# Substitutions in a minibinder against a DUF3558 protein

Our target is a DUF3558 domain-containing protein from Saccharopolyspora.

Target sequence: MISDRGERYGYAVTVVRRCALMVPMMLLFTACAEPVTGEPVPAAGFRDEPTTSASTPTASPPEIDPCALLAPEDLAPFGGPAGHPHPDQPFPGACTHPLTNGPANAAAAGFYDPVAAVTERQPGGAAVDVEGRPAWLYCELVDAHQTCTAATSLGPDRSLLTMLTLRDASAADTADHLFGLTTAALRRLSPA

Starting minibinder, 82 residues: SEEERKAEVARIIEEVREATGTDNIDLLIERLSELGLVPLFAMGPNEIIIILNTPDGESFYVSRDENGRLVVYTQEEFFALR

Predicted starting complex, target first:
């Protein structure tokens, strides 16, 4: 909530009011307690498919280290990295790179929730395309720091999340730089 | 110690609040930087948060509670809030 202004800037008022509908959801669950209606699914007894053991995805493909999604050269427009990257920031599966061009300035990249979930949480954002992928862009100004975030689709179940915070920067300028970082990260995820 | 550093961050948050009548973020960042902490902004689940990294590899997370006041958490505490 450091970014209350961002919600205002994002015109999130409508979504907030929707969430306050006070629907008594729990009361409706009792109506679904009629188990007799469900005819037994006879097909449930046909799980004699011998392929079950071969379906285990134990051999996961190597995932790129999130800290490698943004290289030092990608950060040069911001004065370069200010020290080492911080893995698992701001969340597990991401990496944050402090920047030299100002205190608290940072760039981040990582794997995140599907774009649809991000759109729901950030209704004031805008749909954009990055490298032919649907993405959701949202920016928030907290005092003097502009943070722009983009969730770019990596399929139906996750996104590439990129983030850039710059002091004393406009949303437009920060978003332009963020798209460059996003493109760089996407190229590292899409080996030729 | 991690507890001592967390308490120090909490005291600075209180000092800024008392000095300015609000949770002034720019002043907070300046004060934390003067102590050798490396503050940076990041996107939390719903809002922007401040992450504080120490030279010793500790990380603290500053975000607003249900009353809109800035609170400091350890990384473990913050990830458990999800």
């Amino acid at each position: 909530m450091i970014s209350d202004r961002g919600e205002r800037y994002g015109y999130a008022v409508t979504v907030v009011r929707r969430c306050a509908l006070m629907v008594p959801m729990m009361l409706l669950f009792t109506a679904c307690a009629e188990p007799v209606t469900g005819e037994p699914v006879p097909a449930a007894g046909f799980r004699d498919e011998p392929t079950t053991s071969a379906s285990t995805p134990t051999a996961s493909p190597p995932e790129i280290d999130p800290c490698a999604l943004l290289a030092p050269e990608d950060l040069a427009p911001f004065g370069g990295p200010a020290g080492h990257p911080h893995p698992d920031q701001p969340f597990p599966g991401a990496c944050t790179h402090p920047l030299t061009n100002g205190p608290a300035n940072a760039a981040a990249a990582g794997f995140y929730d599907p774009v649809a979930a991000v759109t729901e949480r950030q209704p004031g954002g805008a749909a954009v395309d990055v490298e032919g992928r649907p993405a959701w862009l949202y920016c928030e100004l907290v005092d003097a720091h502009q943070t722009c975030t983009a969730a770019t689709s990596l399929g139906p179940d996750r996104s590439l999340l990129t983030m850039l915070t710059l002091r004393d920067a406009s949303a437009a300028d920060t978003a332009d730089h963020l798209f460059g970082l996003t493109t760089a990260a996407l190229r590292r995820l899409s080996p030729a | 110690s991690e507890e001592e550093r967390k308490a120090e961050v909490a005291r600075i948050i209180e000092e800024v609040r008392e000095a300015t009548g609000t949770d002034n973020i720019d002043l907070l960042i300046e004060r934390l930087s003067e102590l050798g902490l490396v503050p940076l902004f990041a996107m939390g689940p719903n809002e922007i948060i401040i992450i504080l990294n120490t030279p010793d590899g500790e990380s603290f997370y500053v975000s607003r509670d249900e009353n809109g006041r800035l609170v400091v958490y350890t990384q473990e505490e913050f990830f458990a809030l999800r």

All the structures and binding effects here are computed rather than measured, so any of them may be mistaken.

## D26M+R64M

The mutant containing D26M+R64M is predicted to bind far more loosely than the starting design, which we keep. Binder Asp26, in helix 2, sits near the like charge of target Asp143, while binder Arg64, in strand 3, only grazes the target. You might expect removing that repulsion to help, but the mutant cannot be placed reliably on the target, and we cannot tell which substitution is responsible.

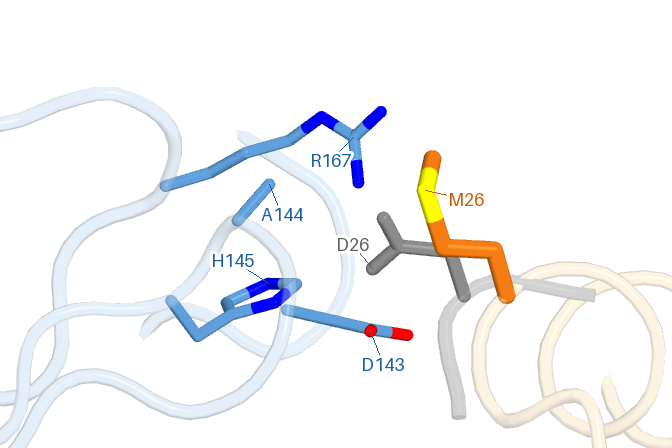
D26M, with the old side chain in gray, the new one in orange, and target Asp143, Ala144, His145 and Arg167 in blue. The close-ups each come from a single predicted structure, whose polar contacts are dashed; the text goes by what most predictions agree on, which may be fewer bonds.

## S63T+R82Q

If the binder takes on S63T+R82Q, its predicted engagement with the target is enhanced, and this becomes the best design so far. Binder position 63, in strand 3, has no steady target contact before or after. At the binder's tail, Arg82 forms a salt bridge with target Asp113, which glutamine gives up, and binder Leu40 also loses touch with target Ala104. These contacts do not explain the gain.

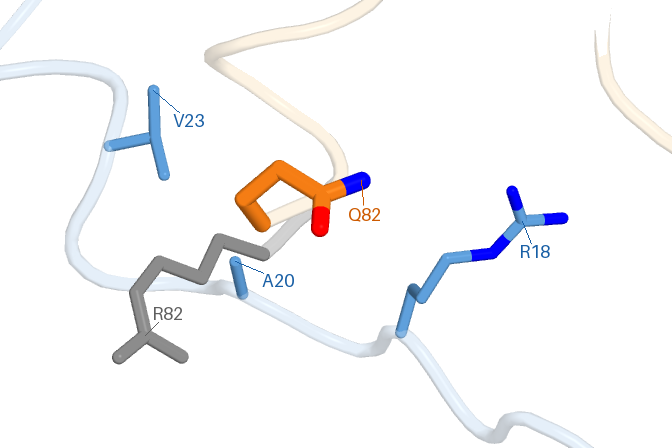
R82Q, with the old binder laid onto the new pose and target Arg18, Ala20 and Val23 drawn.

## D26Y+L81D

Put simply, D26Y+L81D is expected to make this binder stick far less tightly, so we drop it. In the best design so far, binder Asp26 forms a salt bridge with target Arg167, while binder Leu81, in helix 3, has no steady target partner. The mutant gives no trustworthy bound arrangement. Tyrosine cannot make that salt bridge, and aspartate may weaken the helix, so either could contribute.

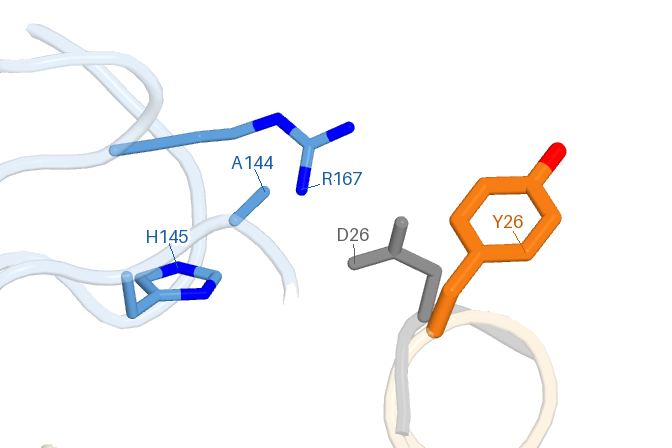
D26Y, with the mutant laid onto the earlier design's pose beside target Ala144, His145 and Arg167.

## F41K

The prediction places F41K far below the best design so far, and phenylalanine stays. Binder Phe41, in strand 1, lies against target Ala104, Val142, His145 and Thr165, with backbone hydrogen bonds to Ala104 and Thr165. Lysine keeps those bonds and adds one to His145, but no longer rests against Val142 or Thr165. A thin, flexible chain probably covers this patch less well than a flat ring does.

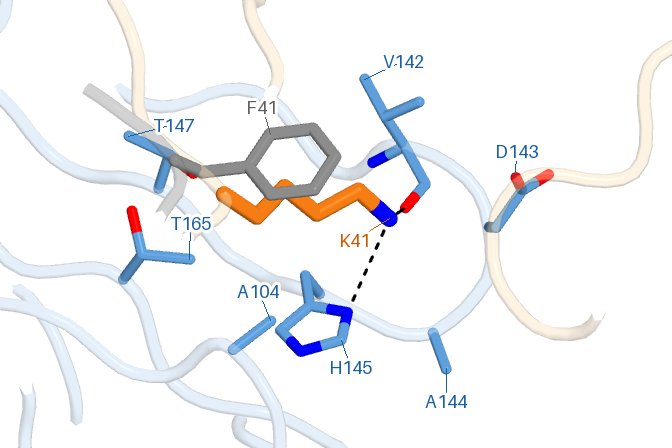
F41K among target Ala104, Val142, Asp143, His145 and Thr165.

## I48E

For predicted binding, I48E is highly detrimental, and we set it aside. Binder Ile48, in strand 2, nestles against target Glu140, Val142 and Thr147. Glutamate still reaches Glu140 and Val142, but now we have negative charges side by side, and the pose shifts. Repulsion from Glu140 is the likely cost.

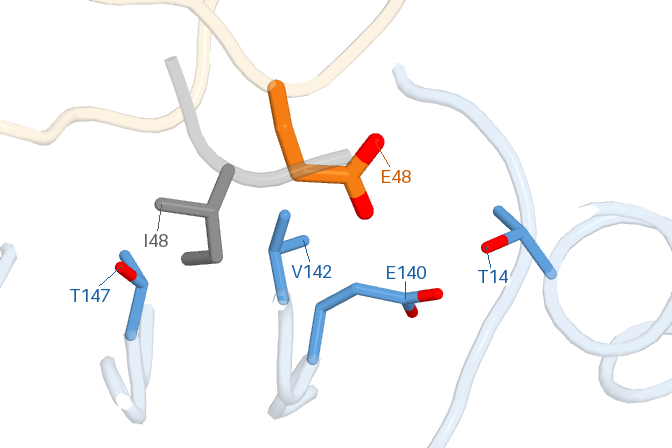
I48E with target Glu140, Val142 and Thr147.

## N46D

Within the binder, N46D decreases the computed affinity, so asparagine stays. Binder Asn46 sits in a loop and just brushes target Arg121 and Gln122. Aspartate picks up a backbone hydrogen bond to Gln122, which sounds useful, so the contacts leave this loss unexplained.

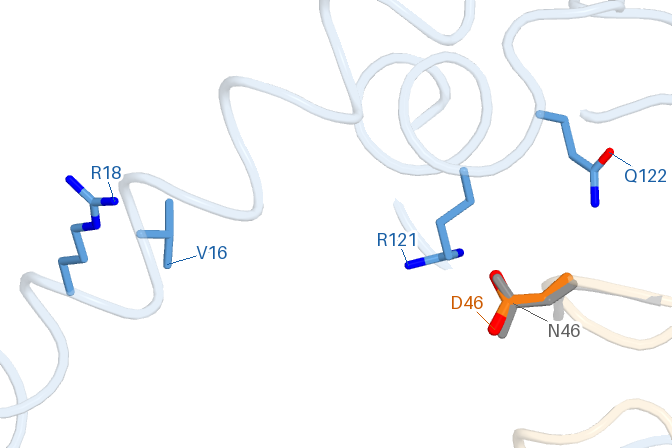
N46D with target Val16, Arg18, Arg121 and Gln122.

## E76Y

The sequence containing E76Y is modelled as binding more loosely, and we leave it behind. Binder position 76 is in helix 3, where neither glutamate nor tyrosine holds a steady contact with the target. The pose moves, but no particular interaction accounts for the result.

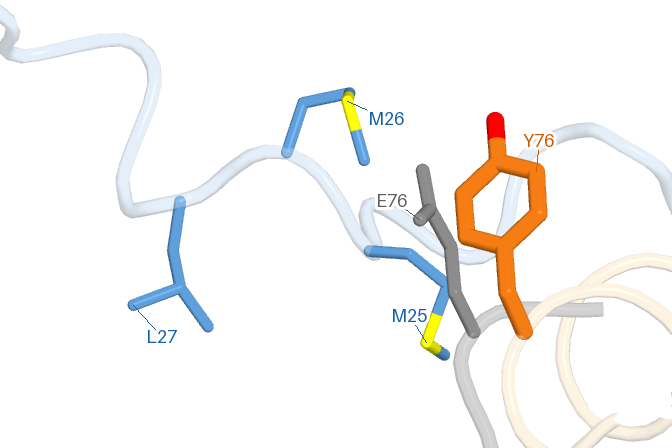
E76Y with target Met25, Met26 and Leu27.

## F79I

If the binder takes on F79I, its engagement is expected to be impaired, so we keep Phe79. This binder ring, in helix 3, leans on target Pro92. Isoleucine finds no lasting contact, and the pose shifts. Aromatic rings sit well against proline, and the shorter, branched side chain probably cannot reach this target loop.

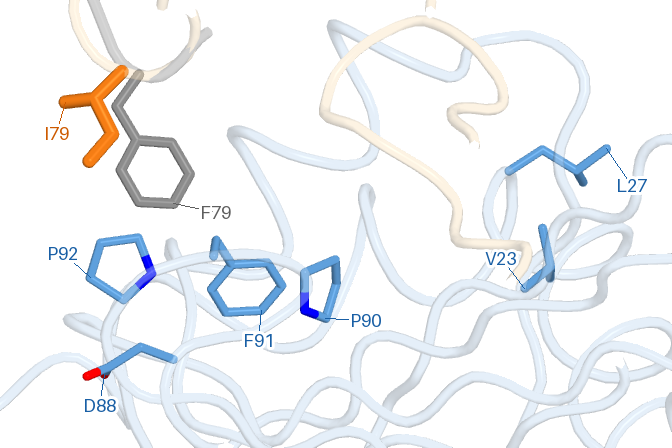
F79I with target Asp88, Pro90, Phe91 and Pro92.

## F41R

In plain terms, F41R is predicted to make the binder stick far more tightly, and we carry it forward. Like phenylalanine, binder Arg41 keeps the backbone hydrogen bonds and lies against target His145 and Thr165. It gives up close packing with target Ala104 and Val142, but gains a salt bridge to target Asp143.

The pose shifts too, bringing binder Val38 onto target Pro98 and binder Met43 onto target Pro90 and Leu161. Why should arginine differ so much from lysine? Plausibly, its longer side chain and flat guanidinium group supply charge and a broad packing surface together.

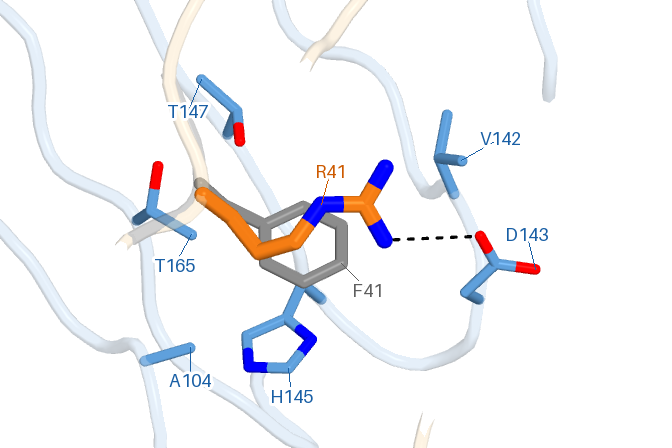
F41R among target Ala104, Val142, Asp143, His145 and Thr165.

## S33T+I48P

The prediction puts S33T+I48P above the best design so far, so both substitutions stay. Binder position 33, in helix 2, has no steady target contact either way. Binder Pro48 keeps isoleucine's contact with target Val142 but lets go of Glu140 and Thr147. In the shifted pose, binder Met43 leaves target Pro90 and takes over those vacated partners, while binder Arg41 reaches Val142. The compact proline may let its neighbours settle better, although we cannot credit either substitution alone.

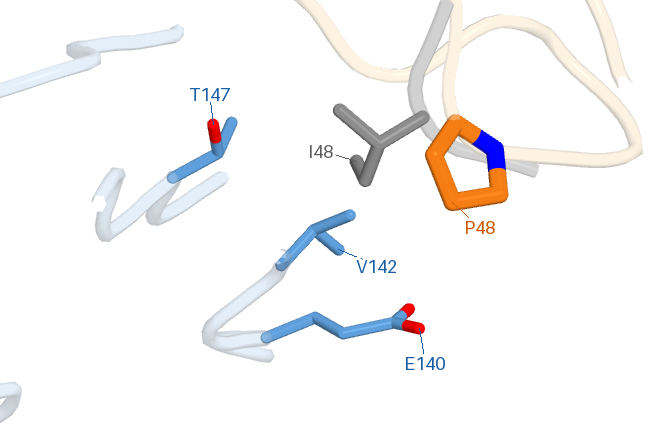
I48P with target Glu140, Val142 and Thr147.

## R41Q+F79Y

For modelled binding, R41Q+F79Y is detrimental, and we discard it. Binder Gln41 keeps the backbone hydrogen bonds but loses the salt bridge to target Asp143 and the contact with Val142. Binder Tyr79 stays on target Pro92 and trades Phe91 for a hydrogen bond to the Asp88 backbone. As the pose moves, binder Met43 also leaves target Glu140, Thr147 and Met163. The missing charge is a reasonable suspect, but this pair does not isolate it.

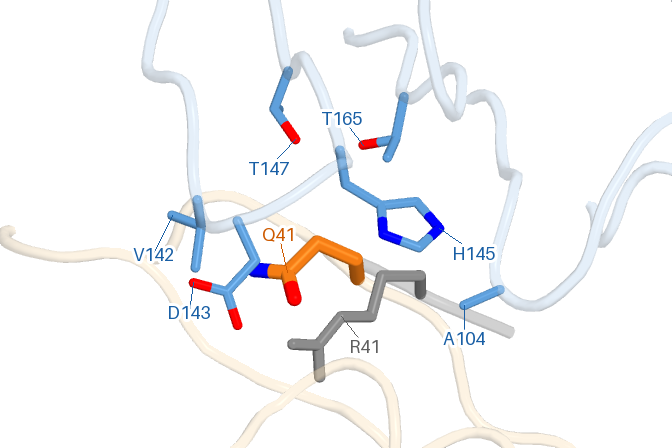
R41Q among target Ala104, Val142, Asp143, His145 and Thr165.

## R41F+M43I

Within the binder, R41F+M43I sharply decreases predicted affinity, so neither is kept. Returning to phenylalanine costs binder position 41 its salt bridge to target Asp143 and, this time, its backbone hydrogen bond with target Ala104. Further along strand 1, binder Ile43 touches target Tyr138 and Thr147, where methionine spans Glu140, Thr147 and Met163. The pose shifts, and both substitutions may disturb how this strand sits.

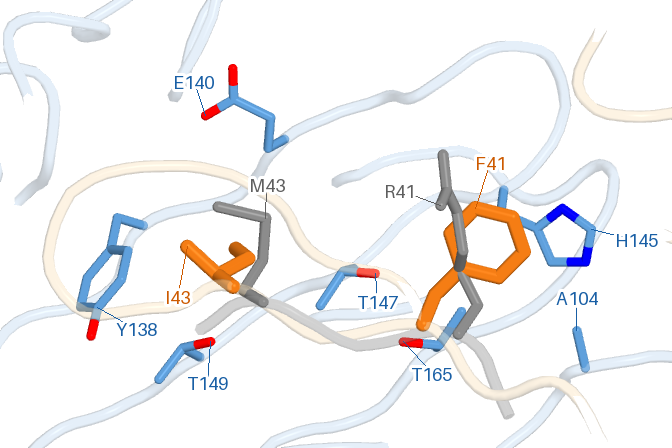
R41F+M43I with target Ala104, Tyr138, Glu140, His145, Thr147 and Thr165.

## I51E+F78I

The mutant containing I51E+F78I is expected to bind far more loosely, and we drop it. Binder Ile51, in strand 2, rests on target Gln89 and Pro90, while binder Phe78, in helix 3, only skims Pro90. No dependable complex emerges for the mutant. Burying a charge against that target loop could be costly, though losing the ring might also unsettle the binder's fold.

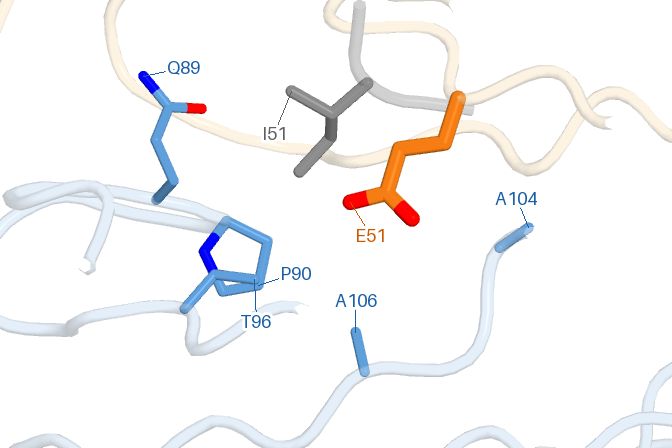
I51E with target Gln89, Pro90, Thr96, Ala104 and Ala106.

## L40Y

With L40Y, the binder's predicted engagement is impaired, so leucine remains. Binder Leu40, in strand 1, fits against target Pro98 and Ala106. Tyrosine keeps Ala106, spreads onto target Gln89, Thr96 and Ala104, and hydrogen bonds to Gln89 and Thr96. But notice the price: it leaves Pro98, and binder Ile51 loses its contact with Gln89. The new polar contacts apparently do not repay the lost packing.

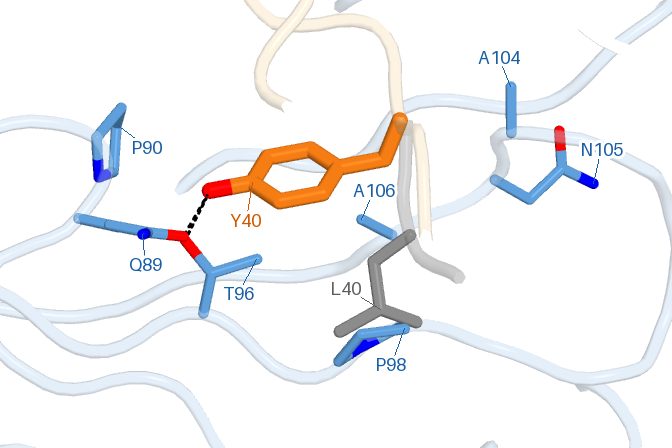
L40Y with target Gln89, Thr96, Pro98, Ala104 and Ala106.

## A42Y+P48Y

Simply stated, A42Y+P48Y makes the modelled binder stick far less tightly, and we set it aside. Binder Ala42, in strand 1, lies just within reach of target Pro90, Met163 and Thr165, and binder Pro48 sits against target Val142. With tyrosine at both positions, the binder's placement becomes uncertain. Crowding is a plausible cause, but we cannot assign it to either ring.

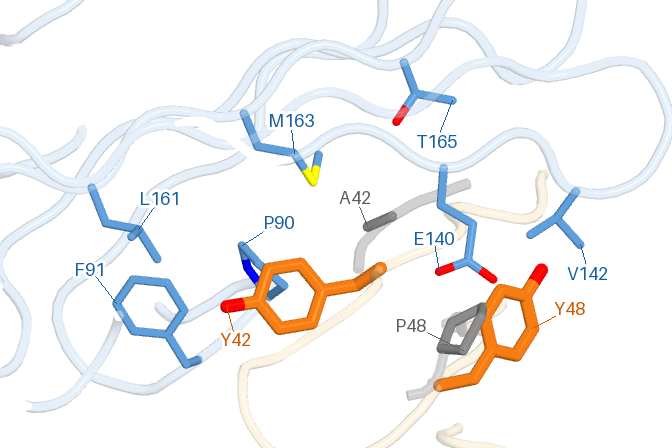
A42Y+P48Y with target Pro90, Phe91, Glu140, Val142, Met163 and Thr165.

## Q75N

The prediction places Q75N about level with the best design so far, which we leave unchanged. Binder Gln75, in helix 3, makes only glancing contact with target Asp88 and Gln89, and the shorter asparagine makes no steady contact. That light touch seems to contribute little.

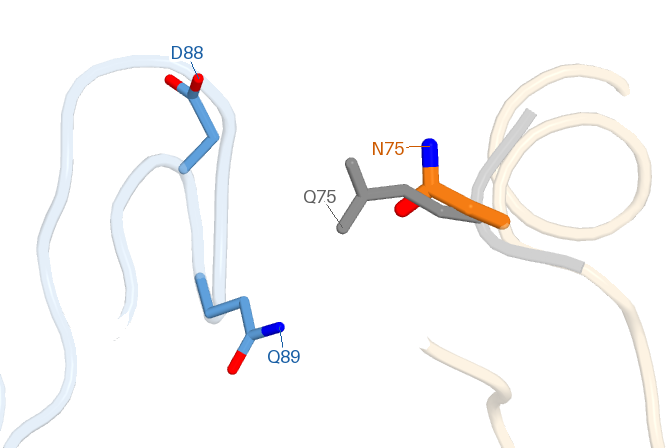
Q75N with target Asp88 and Gln89.

## R41N

For computed binding, R41N is strongly detrimental, so arginine stays. Binder Asn41 retains the backbone hydrogen bonds, still lies against target His145 and Thr165, and even hydrogen bonds to His145. It loses target Val142 and the salt bridge to Asp143, and the shifted pose puts binder Asp26 near Asp143's like charge. This single substitution suggests that arginine's reach and charge matter.

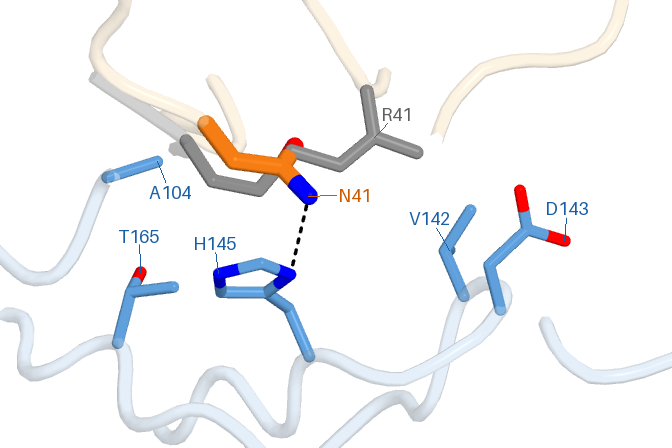
R41N among target Ala104, Val142, Asp143, His145 and Thr165.

## L40F+R41K

Within the binder, L40F+R41K greatly decreases expected affinity, and we do not adopt it. Binder Phe40, much like tyrosine, leaves target Pro98 and spreads over Gln89, Thr96 and Ala104. Binder Lys41 does keep the salt bridge to target Asp143, but loses the packing against Val142 and Thr165. We cannot divide the blame, but the salt bridge is evidently not enough to protect this mutant.

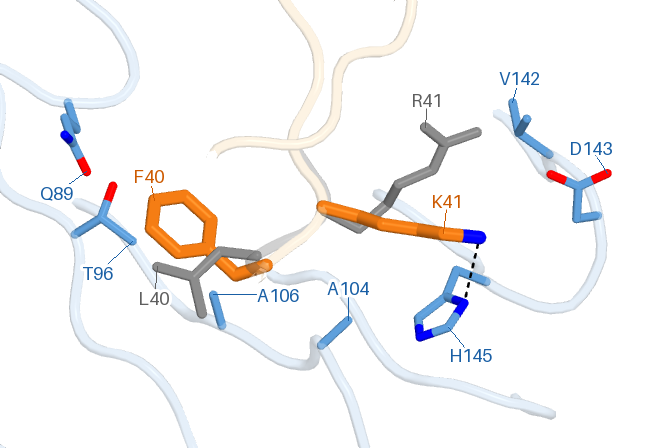
L40F+R41K with target Gln89, Thr96, Ala104, Ala106, Asp143 and His145.

## S33T+F41R+I48P+S63T+R82Q

The best design overall carries S33T+F41R+I48P+S63T+R82Q. It is predicted to bind far better than the starting design, and its interface is modelled with confidence.

Final sequence: SEEERKAEVARIIEEVREATGTDNIDLLIERLTELGLVPLRAMGPNEPIIILNTPDGESFYVTRDENGRLVVYTQEEFFALQ

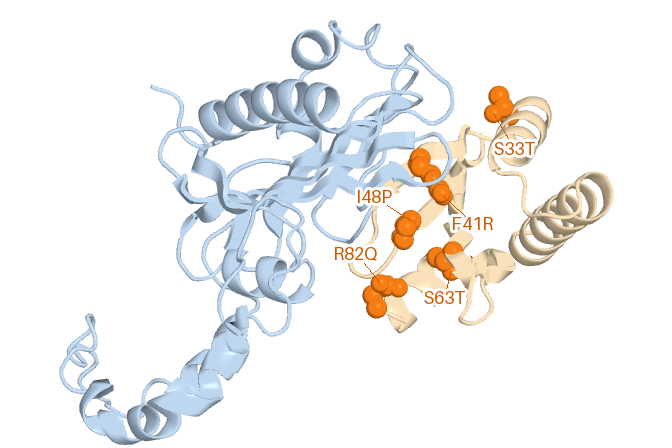
The whole final complex, with the target in pale blue, the binder in pale orange, and side chains that differ from the start as orange spheres.

So what does this target want? The predictions favor an interface built around binder strand 1, with arginine at position 41. That residue combines backbone hydrogen bonds to target Ala104 and Thr165, packing against Val142, His145 and Thr165, and a salt bridge to Asp143. Beside it, they favor leucine at binder position 40, against target Pro98 and Ala106. The best design also keeps a small Ala42, a flexible Met43 across target Glu140, Thr147 and Met163, and a compact Pro48, though the evidence for those choices comes from paired substitutions.

Around that center, the predictions favor an aromatic ring at binder position 79, against target Phe91 and Pro92. With less direct support, they favor a nonpolar Ile51 on target Gln89 and Pro90, and an acidic Asp26 facing target Arg167. Binder Asn53 and Ser59 hydrogen bond to target Gln89, but no mutant tests them.

The predictions disfavor a negative charge at binder position 48, beside target Glu140, as well as lysine or a short amide at 41 and a bulky ring at 40. Aspartate at 46 and tyrosine at 76 also fare worse, for unclear reasons. And be wary of trading packing for an extra hydrogen bond, because in these models that trade repeatedly fails to pay.